The target is a NUDIX domain-containing protein from Hyphomicrobiales, possibly just one domain of it: MPSAPQRAVSAAIFDKGRFLLVRRGRPPAFGLYAFPGGRVEEGETLENAVRREVMEETGAMLREIRHVVDLEVGSEEEEQRIEFILSVHAAAFAGGTIQAGDDADAAGWFTIEEMEPLPLAGSVLEIARQLAAEPRPASNEDTPCSRSNSDGSITQ

The starting design is a 79-residue minibinder: MEARELLRRILREFRESMREAGGDRKAQLRAYGRFEREAEEFWDTHKDPQLRRELRESALRYQKEYGLYELYAARRRRQ

Co-folded model of the target and the binder:
Amino acid sequence: MPSAPQRAVSAAIFDKGRFLLVRRGRPPAFGLYAFPGGRVEEGETLENAVRREVMEETGAMLREIRHVVDLEVGSEEEEQRIEFILSVHAAAFAGGTIQAGDDADAAGWFTIEEMEPLPLAGSVLEIARQLAAEPRPASNEDTPCSRSNSDGSITQ
Amino acid sequence: MEARELLRRILREFRESMREAGGDRKAQLRAYGRFEREAEEFWDTHKDPQLRRELRESALRYQKEYGLYELYAARRRRQ
């Protein structure tokens, strides 16, 4: 029986137009910026792992945690040899003093524009852009002038 | 001493694997993934701050030298 892939979580934490990123201070992916996160412990739910790891790495408290996407990470993707599954979540910042933890050597808030020149772990920029572009909650724009439903990405 | 020799071996094996991979992206990803697993194990088993710094500096240099940071940032923009 092949060993089960390890499970990890991360959280794209959004506040006031910025995402919380950490800079990795240990392998893998030394020096890359990523959403805070880490390995899931045995018997731990994914949501609890998100809260625990984000608190340990950054000091942030969270609300509205939700799953966004699972990424399969492995060096042999041709036949889907998966080394770990990364469950990416989104969350809102609910308070706390931001301070980098042991596995991160920096933590901070970045707009998408500020992220673009950074050495980012894979998919961070794509996910941040996806989340920043998500539909607005119910709003006063009940008038049918909105074109969000017809969606037409213009540039490429 | 033993730890330093192990670190040197890890770094050498990565360089050799990248040379063998040439321009083959799949082989480069395999070589880099193997290096990262070995680096993680080394980090977890050797706490010497100087050796950890050397590992970090070497990894950052390799990421830049071989363009590996682009592999992390250049995900396809598909759903």
């Amino acid at each position: 029986m092949p060993s089960a892939p390890q499970r990890a979580v991360s959280a794209a934490i959004f506040d006031k137009g910025r995402f919380l990123l950490v800079r990795r201070g240990r392998p893998p992916a030394f020096g890359l910026y990523a959403f805070p996160g880490g390995r899931v412990e045995e018997g731990e739910t994914l949501e609890n792992a998100v809260r625990r790891e984000v608190m340990e790495e950054t000091g942030a408290m969270l609300r509205e945690i939700r799953h966004v996407v699972d990424l399969e990470v492995g060096s042999e993707e041709e036949e889907q040899r998966i080394e770990f599954i990364l469950s990416v979540h989104a969350a809102a910042f609910a308070g706390g003093t931001i301070q980098a933890g042991d596995d991160a050597d920096a933590a901070g808030w970045f707009t998408i524009e500020e992220m673009e020149p950074l050495p980012l772990a894979g998919s961070v920029l794509e996910i941040a852009r996806q989340l920043a572009a998500e539909p607005r909650p119910a709003s006063n724009e009940d008038t049918p002038c909105s074109r969000s439903n017809s969606d037409g990405s213009i540039t490429q | 001493m033993e730890a330093r020799e192990l670190l040197r071996r890890i770094l050498r094996e990565f360089r050799e694997s990248m040379r063998e991979a040439g321009g083959d992206r799949k082989a480069q990803l395999r070589a880099y993934g193997r290096f990262e697993r070995e680096a993680e194990e080394f980090w977890d088993t050797h706490k010497d701050p100087q050796l950890r710094r050397e590992l970090r500096e070497s990894a950052l240099r390799y990421q830049k030298e071989y363009g590996l940071y682009e592999l992390y940032a250049a995900r396809r923009r598909r759903q």

The site centers on a target loop containing Pro27, Pro28, Ala29 and Phe30, with charged residues nearby. The binder's second and third helices cover this loop, and its fourth reaches target Leu32. All structures and outcomes here are computed, so each verdict comes from a prediction rather than an experiment.

## Candidate 1

What do the binder substitutions E40M and R56Q do, when Glu40 lies on target Pro27 and Pro28 and pairs with target Arg39, while binder Arg56 meets target Phe30 and Asp105?

They bring a large predicted loss, leaving no reliable binding pose. Removing two salt bridges at once may be too costly.

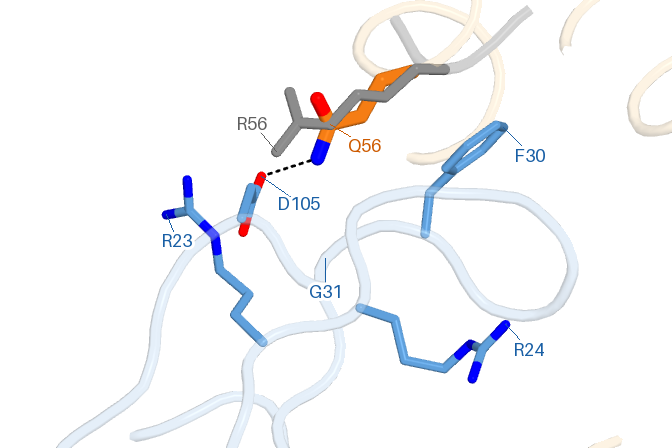
R56Q near target Arg23, Phe30 and Asp105, with the old side chain gray, the new one orange and target residues blue. The close-ups each come from a single predicted structure, whose polar contacts are dashed; the discussion ignores those that don't recur across predictions.

## Candidate 2

How does E40L fare alongside K26M, R37W and L55M? Binder Lys26 has no lasting contact, Arg37 grazes target Ser75 and Glu83, and binder Leu55 grazes target Phe30.

Predicted affinity is far lower. The binder's placement becomes uncertain, so contacts cannot identify the cause.

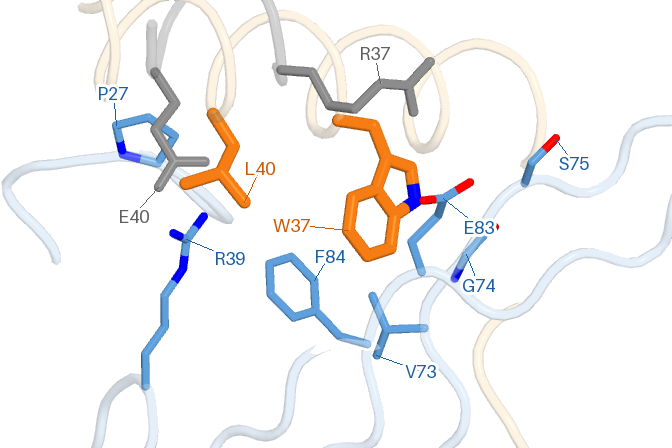
E40L and R37W near target Pro27, Arg39, Ser75 and Glu83.

## Candidate 3

What about E40H, over the same prolines, with R30E, where the arginine brushes target Glu78?

The calculation disfavors the pair and settles on no clear pose. The new glutamate might repel target Glu78, though the histidine could also be responsible.

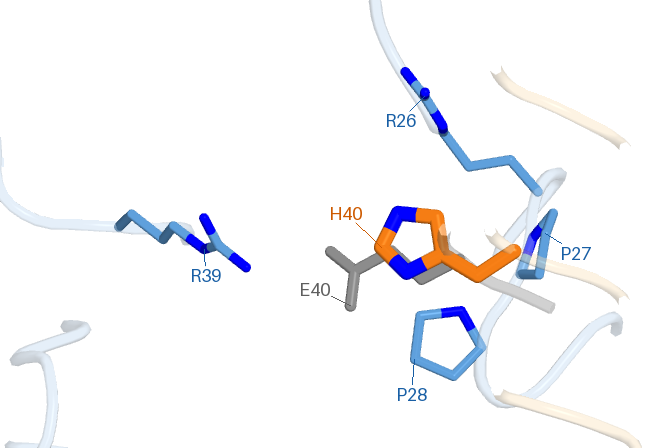
E40H near target Arg26, Pro27, Pro28 and Arg39.

## Candidate 4

Binder Ala39 rests against target Pro27. What follows from A39Y, together with K26D outside the interface?

A large predicted loss follows, with no dependable pose. Tyrosine may be too bulky for a spot where alanine already reaches the loop.

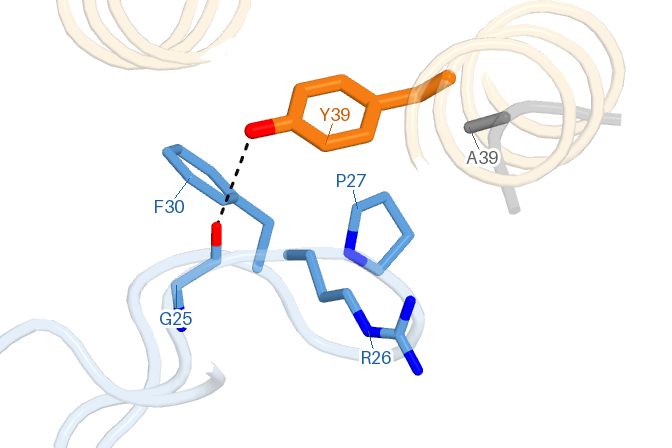
A39Y near target Gly25, Arg26, Pro27 and Phe30.

## Candidate 5

How do L29H, R30E, L55N and R56K work together? The first three replace residues that skim target Glu77, Glu78 and Phe30, respectively; the last changes the partner of target Asp105.

The modelled interface deteriorates sharply and loses its defined arrangement. Added negative charge near the target's glutamates and a polar group beside its phenylalanine are both plausible causes.

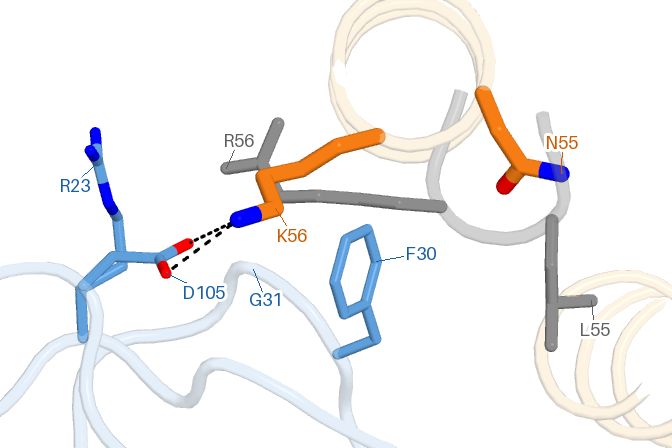
R56K and L55N near target Arg23, Phe30 and Asp105.

## Candidate 6

Still on the starting design, what if R56K comes with E36N, S58T and R76N? Binder Glu36 touches target Pro28 and hydrogen-bonds to the target's Ala29 backbone. Binder Ser58 has no stable partner, and Arg76 hardly reaches target Glu126.

This is a predicted gain and becomes the best design so far. Binder Asn36 and Lys56 keep the earlier favorable contacts, while a shifted pose lets binder Tyr69 hydrogen-bond to the target's Phe30 backbone. Unlike the arginine, the lysine avoids a close approach to target Arg23, which may ease repulsion, though its effect is not isolated.

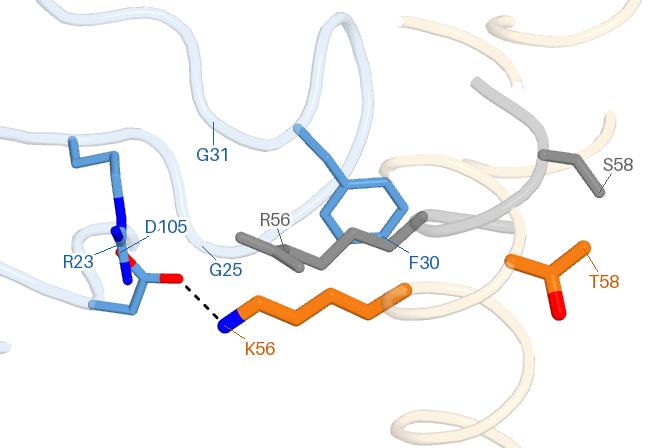
R56K and S58T, with target Arg23, Phe30 and Asp105.

## Candidate 7

Do Y32R and R78M matter, when the old residues only brush target Ala29 and Leu71, respectively?

They do: predicted affinity is lower. Neither new residue holds a contact, and the binder shifts, gaining contacts near its tail but losing hydrogen bonds to the backbone of target Ala29 and Phe30. That looser hold on the loop may explain the result.

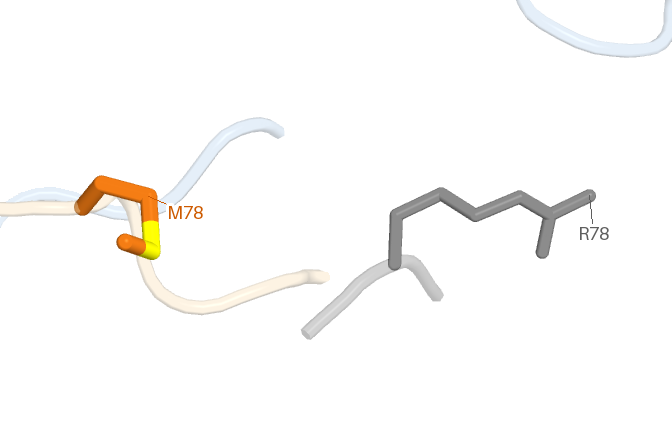
R78M, with the old binder overlaid on the new pose and no target residue near enough to draw.

## Candidate 8

Binder Tyr69 lies against target Phe30, Gly31, Leu32 and Pro119, and binder Arg75 forms a salt bridge with target Glu76. What comes of Y69F and R75E?

Predicted affinity is about the same, and the pair is not kept. The tyrosine's hydrogen bond and the salt bridge disappear, but phenylalanine preserves the packing, suggesting that the ring matters more than its hydroxyl.

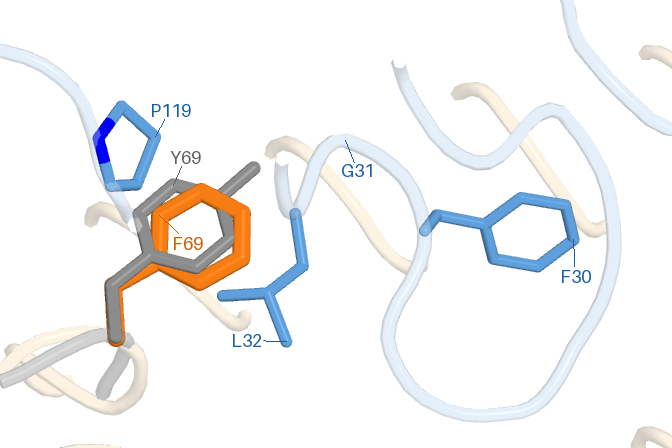
Y69F near target Phe30, Gly31, Leu32 and Pro119.

## Candidate 9

What happens with N36I, K56F and R77H, which replace the partners of the target's Ala29 backbone and Asp105, plus an arginine grazing target Leu71?

The set is strongly disfavored by the calculation, and no trustworthy pose emerges. A likely reason is that hydrophobic side chains cannot supply the hydrogen bond or salt bridge.

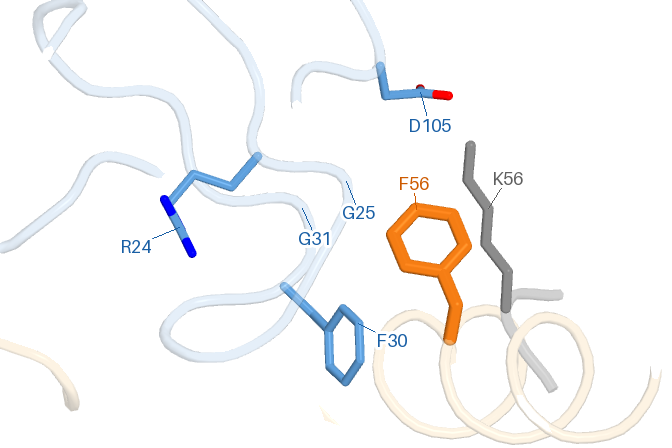
K56F near target Gly25, Phe30 and Asp105.

## Candidate 10

Binder Tyr72 contacts target Ala29, Leu32 and Glu76, while binder Gly33, Glu40 and Arg78 make only glancing contacts in the current pose. Where do G33T, E40L, Y72F and R78M lead?

They lead to a predicted loss. Binder Leu40 gains packing against target Pro27, but binder Phe72 retains only target Leu32, which may outweigh that addition.

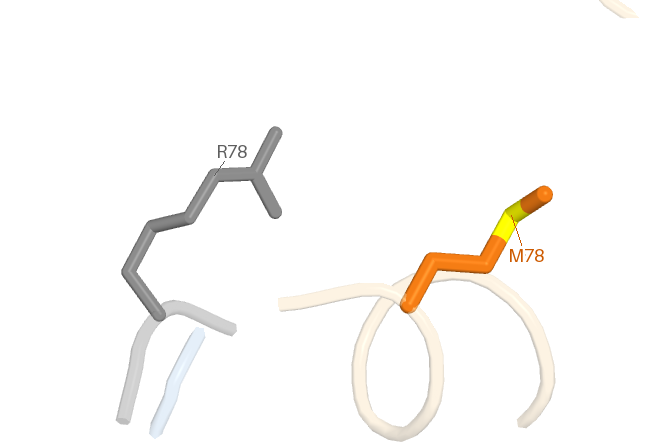
R78M, with the old binder superimposed on the new pose and no target residue within drawing range.

## Candidate 11

What is the effect of G33H, R37H, R77W and Q79R? Of the replaced residues, only Arg37 is firmly engaged, in a salt bridge with target Glu77.

The prediction hardly moves, so the best design so far stands. Binder His33 reaches target Glu76, binder Trp77 meets target Leu71, Val73 and Leu86, and binder Arg79 hydrogen-bonds to target Gln130. These additions may merely offset the lost bridge.

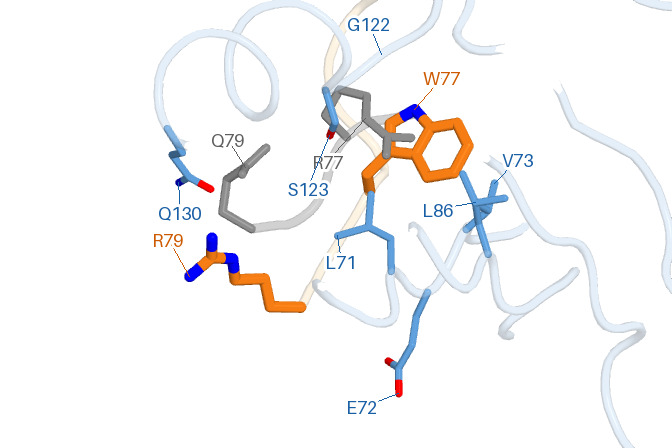
R77W and Q79R near target Leu71, Val73, Leu86 and Gln130.

## Candidate 12

Binder Gln63 and Tyr69 both hydrogen-bond to the target's Phe30 backbone, while binder Tyr62 has no regular contact. How do Y62L, Q63M and Y69F fare?

The modelled interface improves greatly, and all three are carried forward. Both hydrogen bonds go, but binder Met63 packs against target Phe30 and binder Phe69 against target Gly31, Leu32 and Pro119. The pose shifts, returning binder Glu40 to the target's prolines. Y69F appeared earlier in a neutral pair, so methionine's nonpolar contact is an attractive explanation, though unproven.

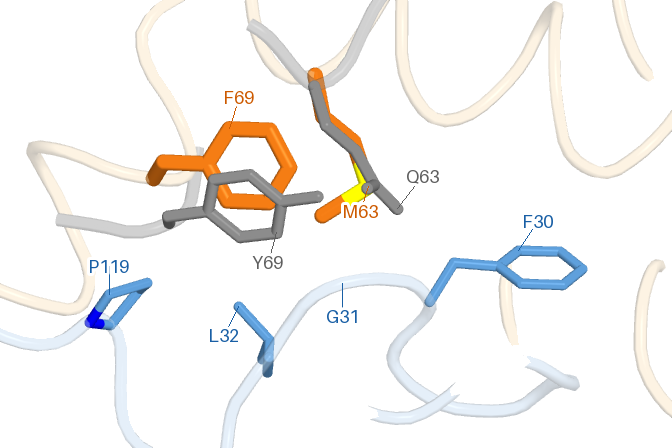
Y69F and Q63M near target Phe30, Gly31, Leu32 and Pro119, with the old binder overlaid on the new pose.

## Candidate 13

What do R37N, L60I and F69L change, given that the old residues respectively pair with target Glu77, touch target Phe30 and cover the patch around target Leu32?

Predicted affinity is much lower. Binder Ile60 and Leu69 keep the same neighbors, but the pose moves, binder positions 34 and 37 lose their bridges to target Glu77, and binder Glu40 leaves the prolines. Both charge and shape may contribute.

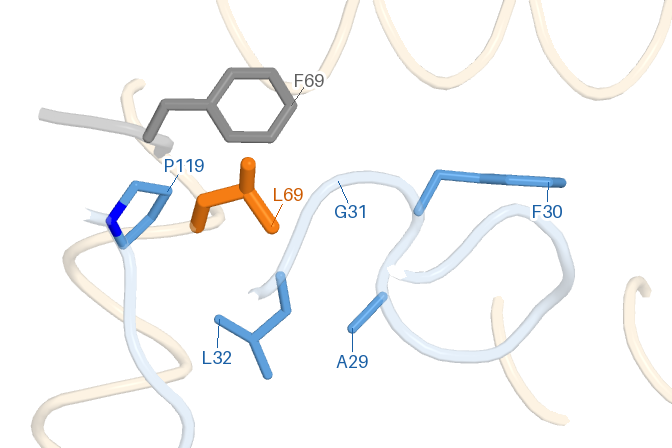
F69L near target Phe30, Gly31, Leu32 and Pro119.

## Candidate 14

Suppose two of those positions instead receive R37E and F69Y, while D44A replaces the salt-bridge partner of target Arg26. What then?

The predicted loss is large. The bridges from binder positions 37 and 44 vanish, and binder Tyr69 touches only target Pro119. Reversing a charge beside the target's acidic loop probably adds to the cost.

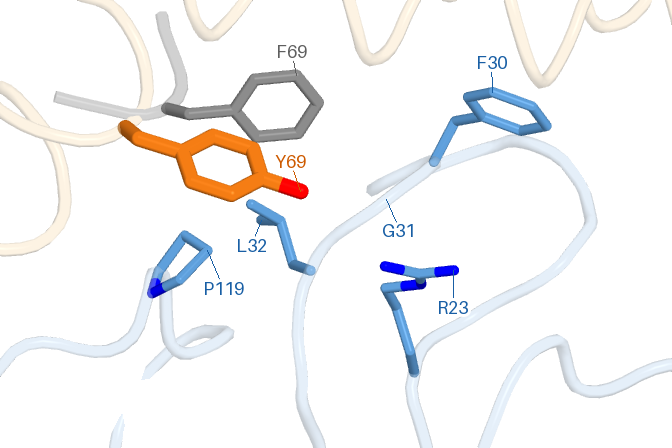
F69Y near target Phe30, Gly31, Leu32 and Pro119.

## Candidate 15

Binder Glu40 now sits on target Pro27 and Pro28 and pairs with target Arg39. How does E40M do here, with R25A at a position lacking contacts?

The pair is favored by the calculation and joins the best design so far. Methionine keeps both proline contacts, binder Asp44 switches from target Arg26 to Arg39, and binder Arg37 from target Glu77 to Glu83. A flexible nonpolar chain plausibly suits proline rings. Candidate 1 also contained E40M, so its loss may reflect R56Q or the different background.

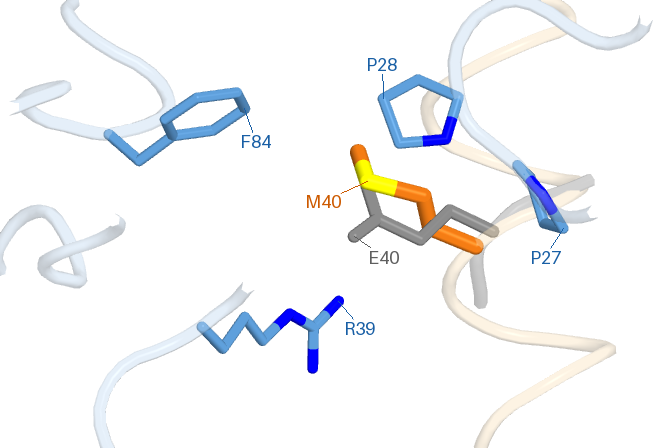
E40M near target Pro27, Pro28, Arg39 and Phe84.

## Candidate 16

What results from D44E and A59Y, which enlarge residues touching target Arg39 and Phe30, respectively?

The modelled interface deteriorates markedly. Yet binder Glu44 keeps the bridge, and Tyr59 stays against target Phe30 while adding a hydrogen bond to the target's Ala29 backbone. The contacts do not explain this loss; crowding by tyrosine is one possibility.

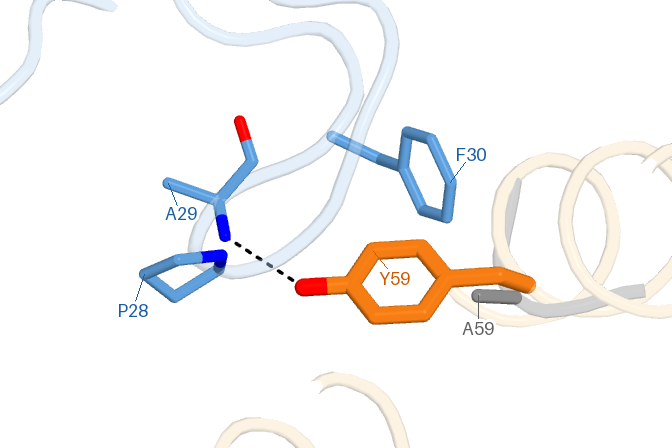
A59Y near target Pro28, Ala29 and Phe30.

## Candidate 17

How do F35Y, M40Q and N76I compare? Binder Phe35 skims target Phe30, and binder Met40 covers the prolines. Binder Asn76 hydrogen-bonds to the backbone of target Glu116 and Leu118 and touches target Leu120 and Leu125.

They produce a large predicted loss. In a shifted pose, binder Gln40 scarcely reaches the prolines, and Ile76 moves to target Leu71, Val73 and Gly122. Reduced proline packing and the missing hydrogen bonds are both likely contributors.

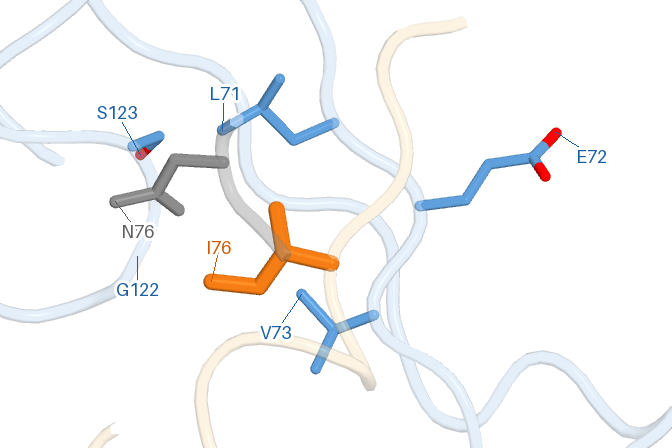
N76I near target Leu71, Val73 and Gly122, with the old binder overlaid on the new pose.

## What the target favors

The best design overall is candidate 15, with far higher predicted affinity than the start. It carries R25A, E36N, E40M, R56K, S58T, Y62L, Q63M, Y69F and R76N.

Its sequence is: MEARELLRRILREFRESMREAGGDAKAQLRAYGRFNREAMEFWDTHKDPQLRRELKETALRLMKEYGLFELYAARNRRQ

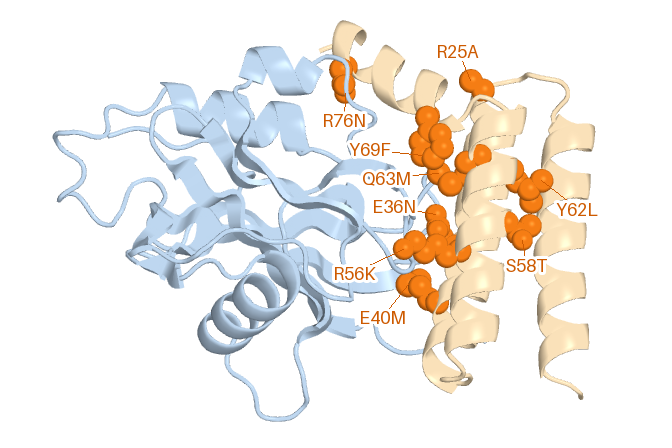
The final complex, with the target pale blue, the binder pale orange and side chains that differ from the start as orange spheres.

The predictions favor a largely nonpolar cradle for the target loop. Binder Ala39, Met40 and Trp43 meet the prolines, while Trp43, Leu55, Ala59, Leu60 and Met63 surround target Phe30. Aromatic rings at binder positions 69 and 72 cover target Leu32 and Pro119.

Around this core, they favor polar anchors: asparagines at binder positions 36 and 76 for the target backbone, lysine at 56 for target Asp105, arginine at 37 for the target's glutamates, and aspartate at 44 for a target arginine.

Because substitutions always came in groups, lessons about single positions remain inferences. With that caution, the predictions favor avoiding bulky residues at binder positions 39 and 59, uncharged ones at 56, an acid at 37, and hydrophobic replacements for either asparagine.